The target is the probable GTP-binding protein EngB from Actinomycetota.

Target sequence: MEFVISATNVDQLPESKAEIALVGRSNVGKSSLLNAVCNRKNLARVSNTPGRTQLINLFQTVSGGTVVDLPGYGYAAVAGKLKRGWEKMIVGYLNEREELDLILVLVDGVIGPTDLDLMMLEQLRASEVDFQIIATKHDKVKPSQRDTRKRDLAKNCEVDPTEVVWTSTSTNEGIEKVRSIINRVLK

Starting minibinder: MAELTLDQVKKNQRRAARHLKKALDSGEASEAEVEKRLNRVLHVIEYAQKNFSEEEQQEVVEIARETLQ

All structures and changes in binding described here are predicted, not measured.

## Mutant 1

The predicted outcome of R40→K, Q57→H, E66→K and T67→V together is a gain in binding. On the binder's second helix, R40 rests against the target's D130 and forms a salt bridge with it. K40 rests against the target's E128 instead and pairs with both acids. The other three edits lie on the third helix and make no lasting target contact before or after. No single edit can take the credit, and all four enter the parent sequence.

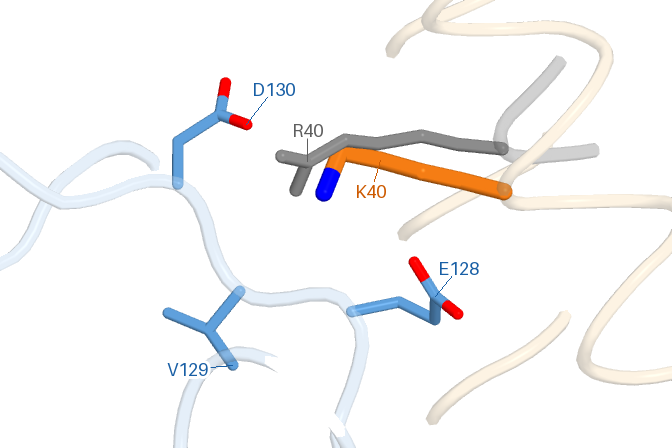
R40→K beside the target's E128, V129 and D130, with the old side chain in gray, the new one in orange and target residues in blue. Only one of the repeated predictions is pictured each time, with dashes for its possible hydrogen bonds; the discussion ignores those that don't recur across predictions.

## Mutant 2

With N12→D, the binder is predicted to fall far short of the parent sequence. N12, on the first helix, hydrogen bonds to the target's N95, while the mutant has no reliable bound pose. Aspartate is close to asparagine in size, but it cannot donate a side-chain hydrogen bond and brings negative charge to an acidic surface, either of which could explain the loss. N12 stays.

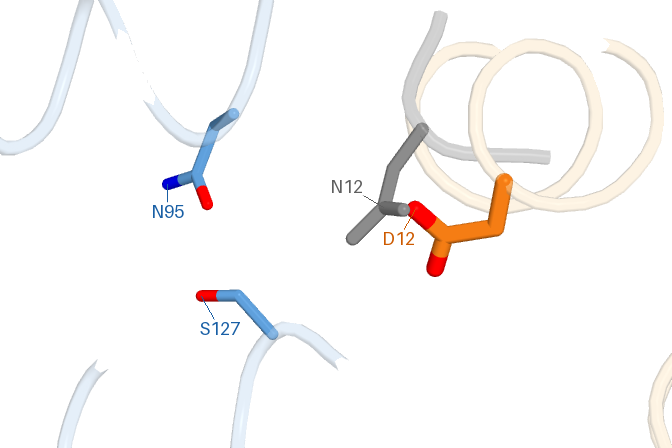
N12→D with the target's N95 and S127.

## Mutant 3

Combining R15→A, R18→Y, H19→E and H43→N is predicted to reduce affinity sharply. In the parent sequence, R15 hydrogen bonds to the target backbone at L94 and R97. R18 bonds to the backbone of the target's E98 and forms a salt bridge with its D101. H19 and H43 hydrogen bond to the target's D101 and E128, respectively.

The mutant cannot be placed on the target with confidence. Removing two arginines and adding an acid where D101 had a partner plausibly spoils the charge match, although the individual effects cannot be separated. None of the edits is kept.

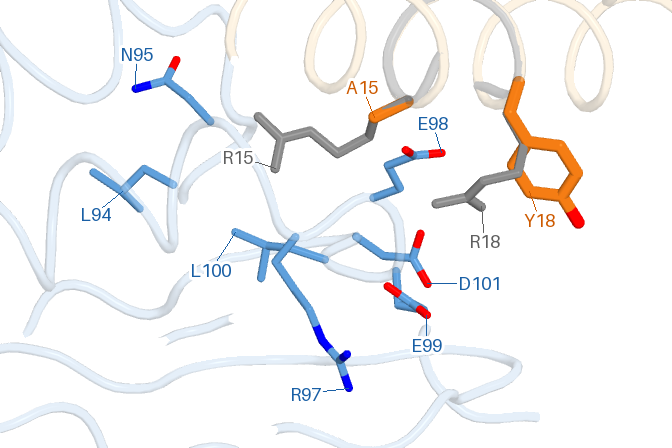
R15→A and R18→Y laid onto the parent sequence's pose, with the target's L94, N95 and R97 through D101.

## Mutant 4

K40→L renders the binder much less potent at binding the target in the prediction. The lysine forms salt bridges with the target's E128 and D130, and with leucine no dependable pose emerges. A hydrocarbon side chain cannot pair with those carboxylates, so this site appears to need positive charge more than nonpolar bulk. K40 is retained.

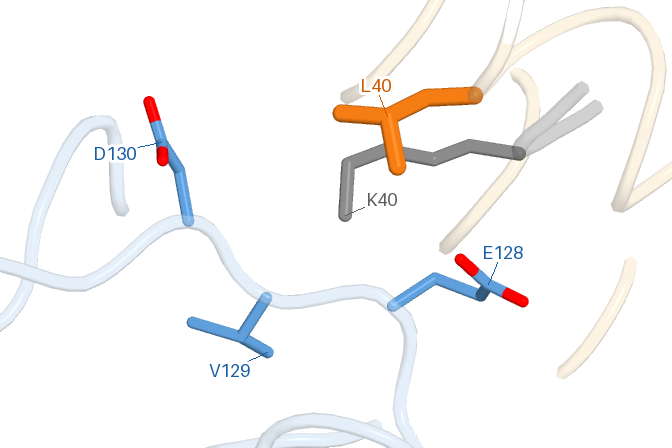
K40→L with the target's E128, V129 and D130.

## Mutant 5

If the binder takes on K10→H, its engagement with the target is expected to be enhanced. Position 10 is on the first helix, but neither lysine nor histidine touches the target consistently, so the contacts do not explain the gain. H10 joins the parent sequence.

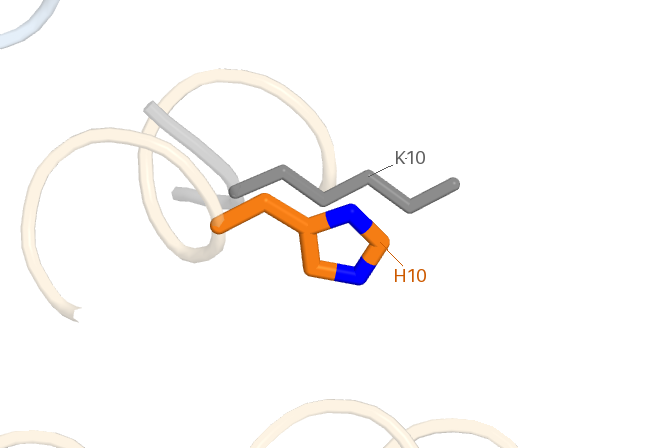
K10→H, with no target residue near enough to be drawn.

## Mutant 6

The computed outcome of A2→G, L4→V, K11→R and H19→Q is a large loss of binding. In the binder's N-terminal loop, position 2 stays clear of the target, and the shorter V4 loses leucine's contact with the target's N95. On the first helix, R11 lies against the target's E96 and E98 as lysine did. Q19 only grazes the target's L100, D101 and D130, giving up histidine's hydrogen bond to D101.

The binder's Q8 and N12 also lose their hydrogen bonds to the target's E96 and N95. New bonds from the binder's K22 to the target's D101 and K17 backbone apparently do not compensate. The first helix may be seated differently, but no one edit can be blamed, and all four are dropped.

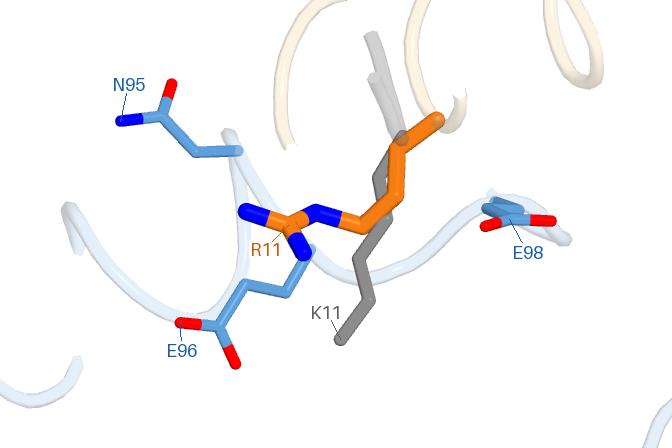
K11→R with the target's N95, E96 and E98.

## Mutant 7

Carrying R14→N, the modelled binder underperforms the parent sequence. R14, on the first helix, lies against the target's E98 and forms a salt bridge with it. Asparagine still touches E98 but has no charge to pair with it, and the binder's H19 stops packing against the target's D101. The missing salt bridge is the likeliest cause, and R14 stays.

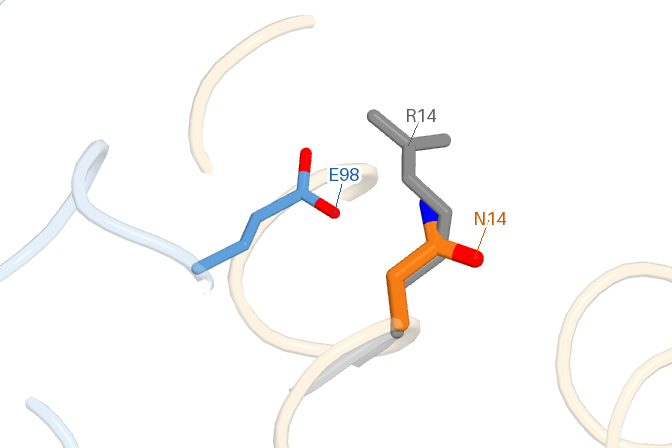
R14→N with the target's E98.

## Mutant 8

For the binder in complex with the target, L4→Y is predicted to lower affinity greatly. Tyrosine keeps leucine's contact with the target's N95 and adds a hydrogen bond to the backbone of its A126. The binder's K40 gains a bond to the target's E128 backbone, while N12 loses its bond to N95. The larger ring may disturb the fit around N95, though the contacts hardly account for so large a drop. Added hydrogen bonds need not mean a better design, and L4 is kept.

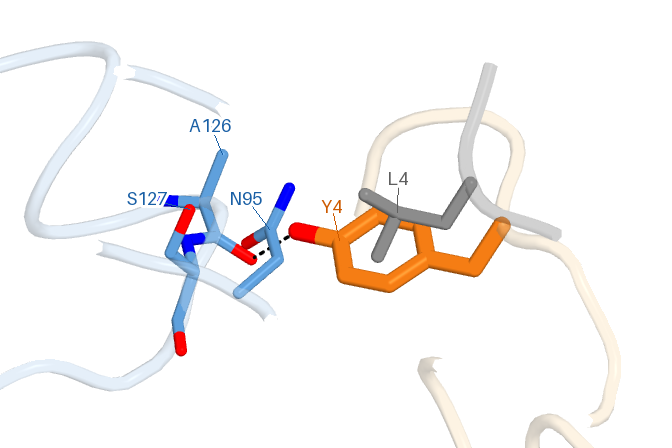
L4→Y with the target's N95, A126 and S127.

## Mutant 9

Together, L4→V, Q8→K, R14→K and R18→K render the binder far less potent in the prediction. The original residues line one stretch of the target: L4 meets N95, Q8 hydrogen bonds to E96, and R14 and R18 form salt bridges with E98 and D101. The mutant has no convincing pose despite its greater positive charge, which suggests that shape and hydrogen-bond geometry matter too. Lysine lacks arginine's broad, flat set of donors, but these swaps are not tested separately. The parent sequence is unchanged.

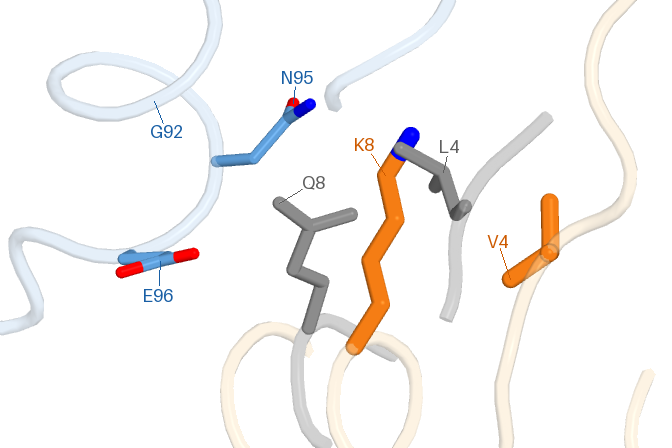
Q8→K and L4→V with the target's G92, N95 and E96.

## Mutant 10

If the binder takes on K40→R, its predicted engagement with the target improves. Arginine keeps the salt bridge with the target's D130 and still rests against E128, trading the salt bridge there for a hydrogen bond to the backbone. Elsewhere, the binder's N12 shifts its hydrogen bond to the backbone of the target's N95, and H19 no longer packs against the target's D101.

Arginine's wider head may suit this loop by reaching a carboxylate and the backbone at once. The edit restores the starting residue, suggesting that the gain in mutant 1 came from the third-helix edits. R40 is carried forward.

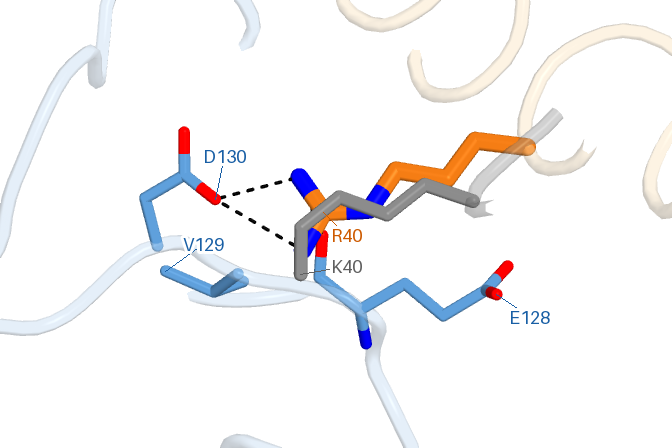
K40→R with the target's E128, V129 and D130.

## Mutant 11

The predicted outcome of R40→T is a severe loss of binding. Arginine engages the target's E128 and D130, whereas threonine leaves the complex without a reliable pose. Short and neutral, it probably can neither reach nor balance these acids. Together with the leucine result, this points to a need for a long, positive side chain, and R40 remains.

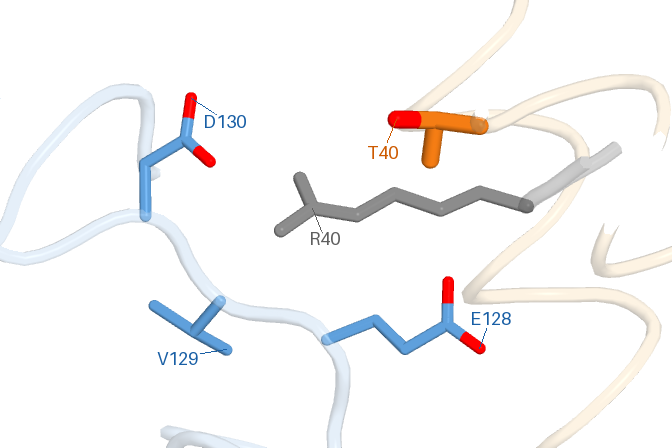
R40→T with the target's E128, V129 and D130.

## Mutant 12

With N12→R, the binder is predicted to outperform the parent sequence. Asparagine hydrogen bonds only to the backbone of the target's N95. Arginine bonds to N95, lies against both N95 and S127, and extends to a hydrogen bond with the S127 backbone and a salt bridge with E128. Its length and charge appear to let it span two segments of the target, and the acid within reach also fits the poor result with aspartate. R12 enters the parent sequence.

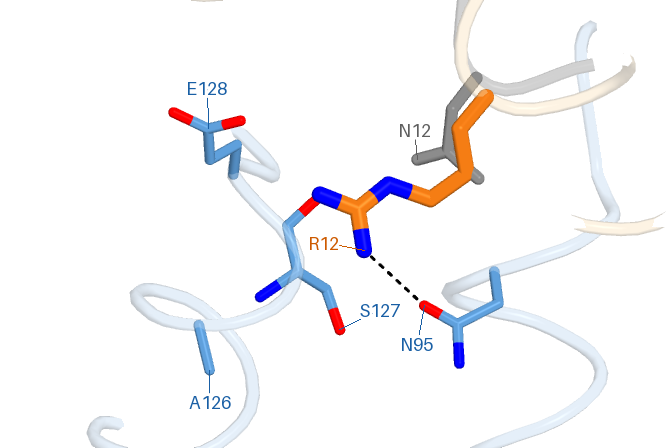
N12→R with the target's N95, A126, S127 and E128.

## Mutant 13

In the modelled complex, K36→M is roughly affinity-neutral. K36, on the second helix, forms a salt bridge with the target's D130, which methionine only brushes. That bridge may be dispensable because the binder's R37 and R40 also pair with D130. With no clear gain, K36 stays.

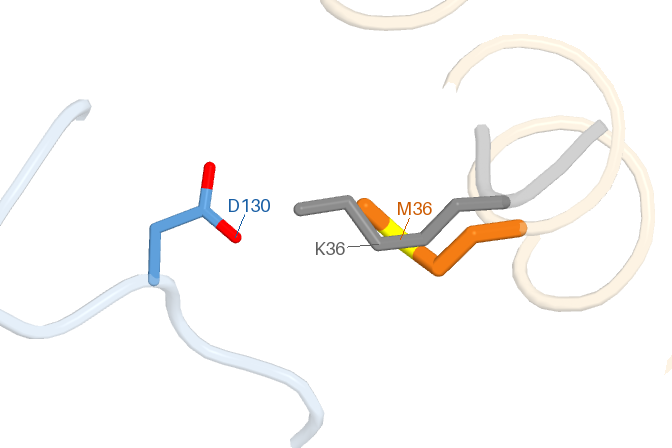
K36→M with the target's D130.

## Mutant 14

L4→T is computed to render the binder less potent at binding the target. Threonine loses leucine's contact with the target's N95, and the binder's R12 loses its hydrogen bond to the same residue. Since both smaller threonine and larger tyrosine do worse, leucine may be the size that best supports the contacts around N95. It is retained.

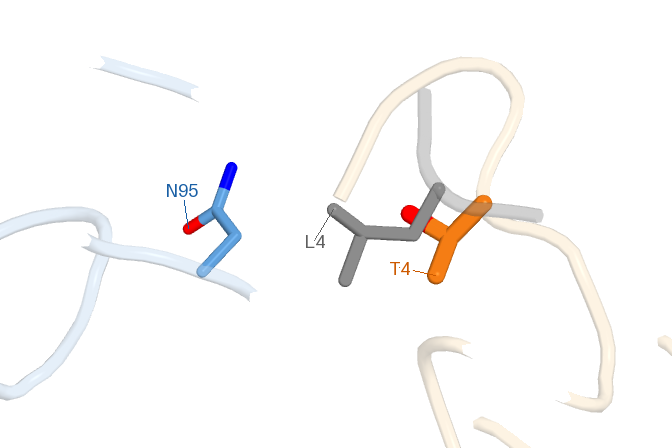
L4→T with the target's N95.

## Mutant 15

If the binder takes on R14→D, its engagement with the target is expected to be impaired. Aspartate still touches the target's E98, but arginine's salt bridge gives way to two negative charges close together. Neutral asparagine also loses ground here, so the missing attraction may matter more than the added repulsion. R14 is kept.

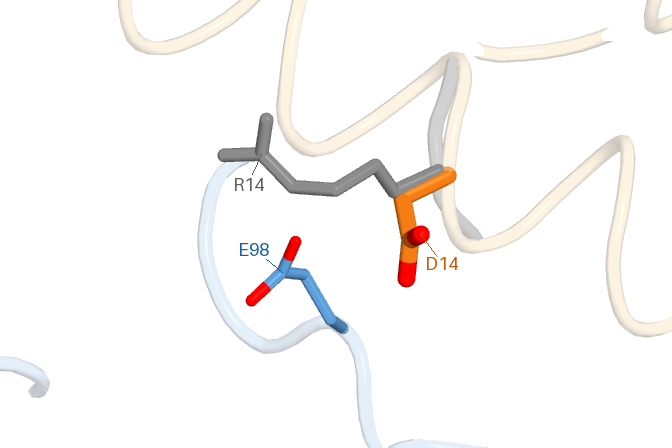
R14→D with the target's E98.

## Mutant 16

The predicted outcome of K11→Y is no real change in binding. In the current parent sequence, K11 forms salt bridges with the target's D11 and E96 and rests against E96 and E98. Tyrosine keeps the packing without the salt bridges. Meanwhile, the binder's Q8 gains contact with the target's N95, and K22 pairs with the target's D101, which may offset the loss. K11 stays.

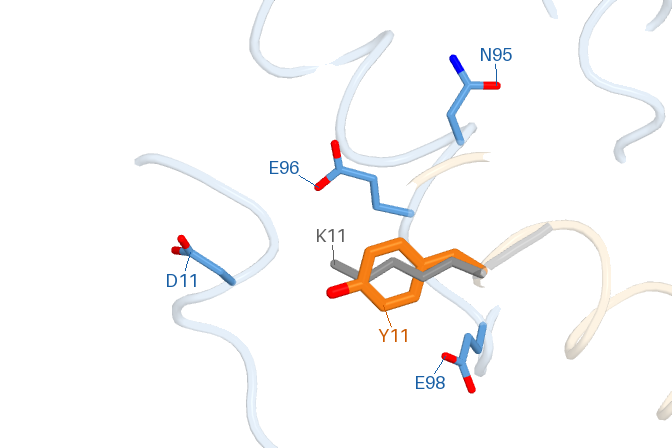
K11→Y with the target's D11, N95, E96 and E98.

## The resulting design

Mutant 12 is the best design overall, with a confidently modelled interface and far better predicted binding than the start. It carries K10→H, N12→R, Q57→H, E66→K and T67→V. Of these, only R12 makes steady contact with the target.

Final sequence: MAELTLDQVHKRQRRAARHLKKALDSGEASEAEVEKRLNRVLHVIEYAQKNFSEEEHQEVVEIARKVLQ

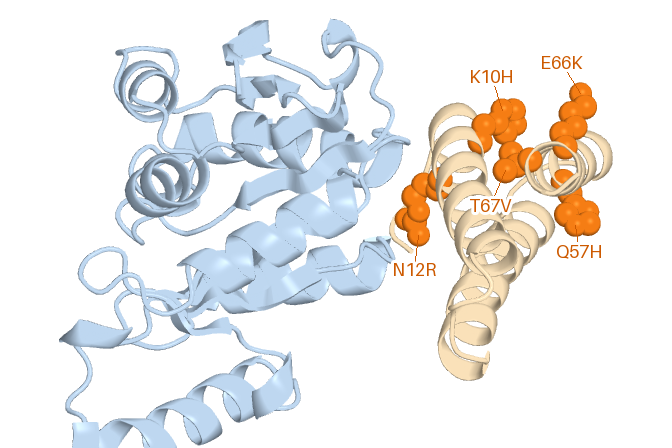
The final complex, with the target in pale blue, the binder in pale orange and side chains that differ from the start as orange spheres.

## What the target wants

The predictions favor long, positive side chains that meet the target's acidic loops, around E98 to D101 and E128 to D130, and that also hydrogen bond to exposed backbone. The clearest cases are arginines at three binder positions: 12, spanning the target's N95, S127 and E128; 14, pairing with E98; and 40, engaging E128 and D130. Lysine is a workable but less favored choice at 40.

Leucine is preferred at binder position 4, against the target's N95. The binder's Q8, R15, R18, H19 and H43 supply further hydrogen bonds and are worth preserving, although they are changed only in groups. Its R37 also pairs with the target's D130 but is never varied. There is more freedom at binder positions 11 and 36, where tyrosine and methionine, respectively, are tolerated.

The predictions argue against aspartate at 12 or 14, neutral replacements at 14 or 40, and a smaller or bulkier residue at 4. They also caution against relying on net positive charge alone, since the favored side chains combine charge with the reach and shape to meet a particular partner.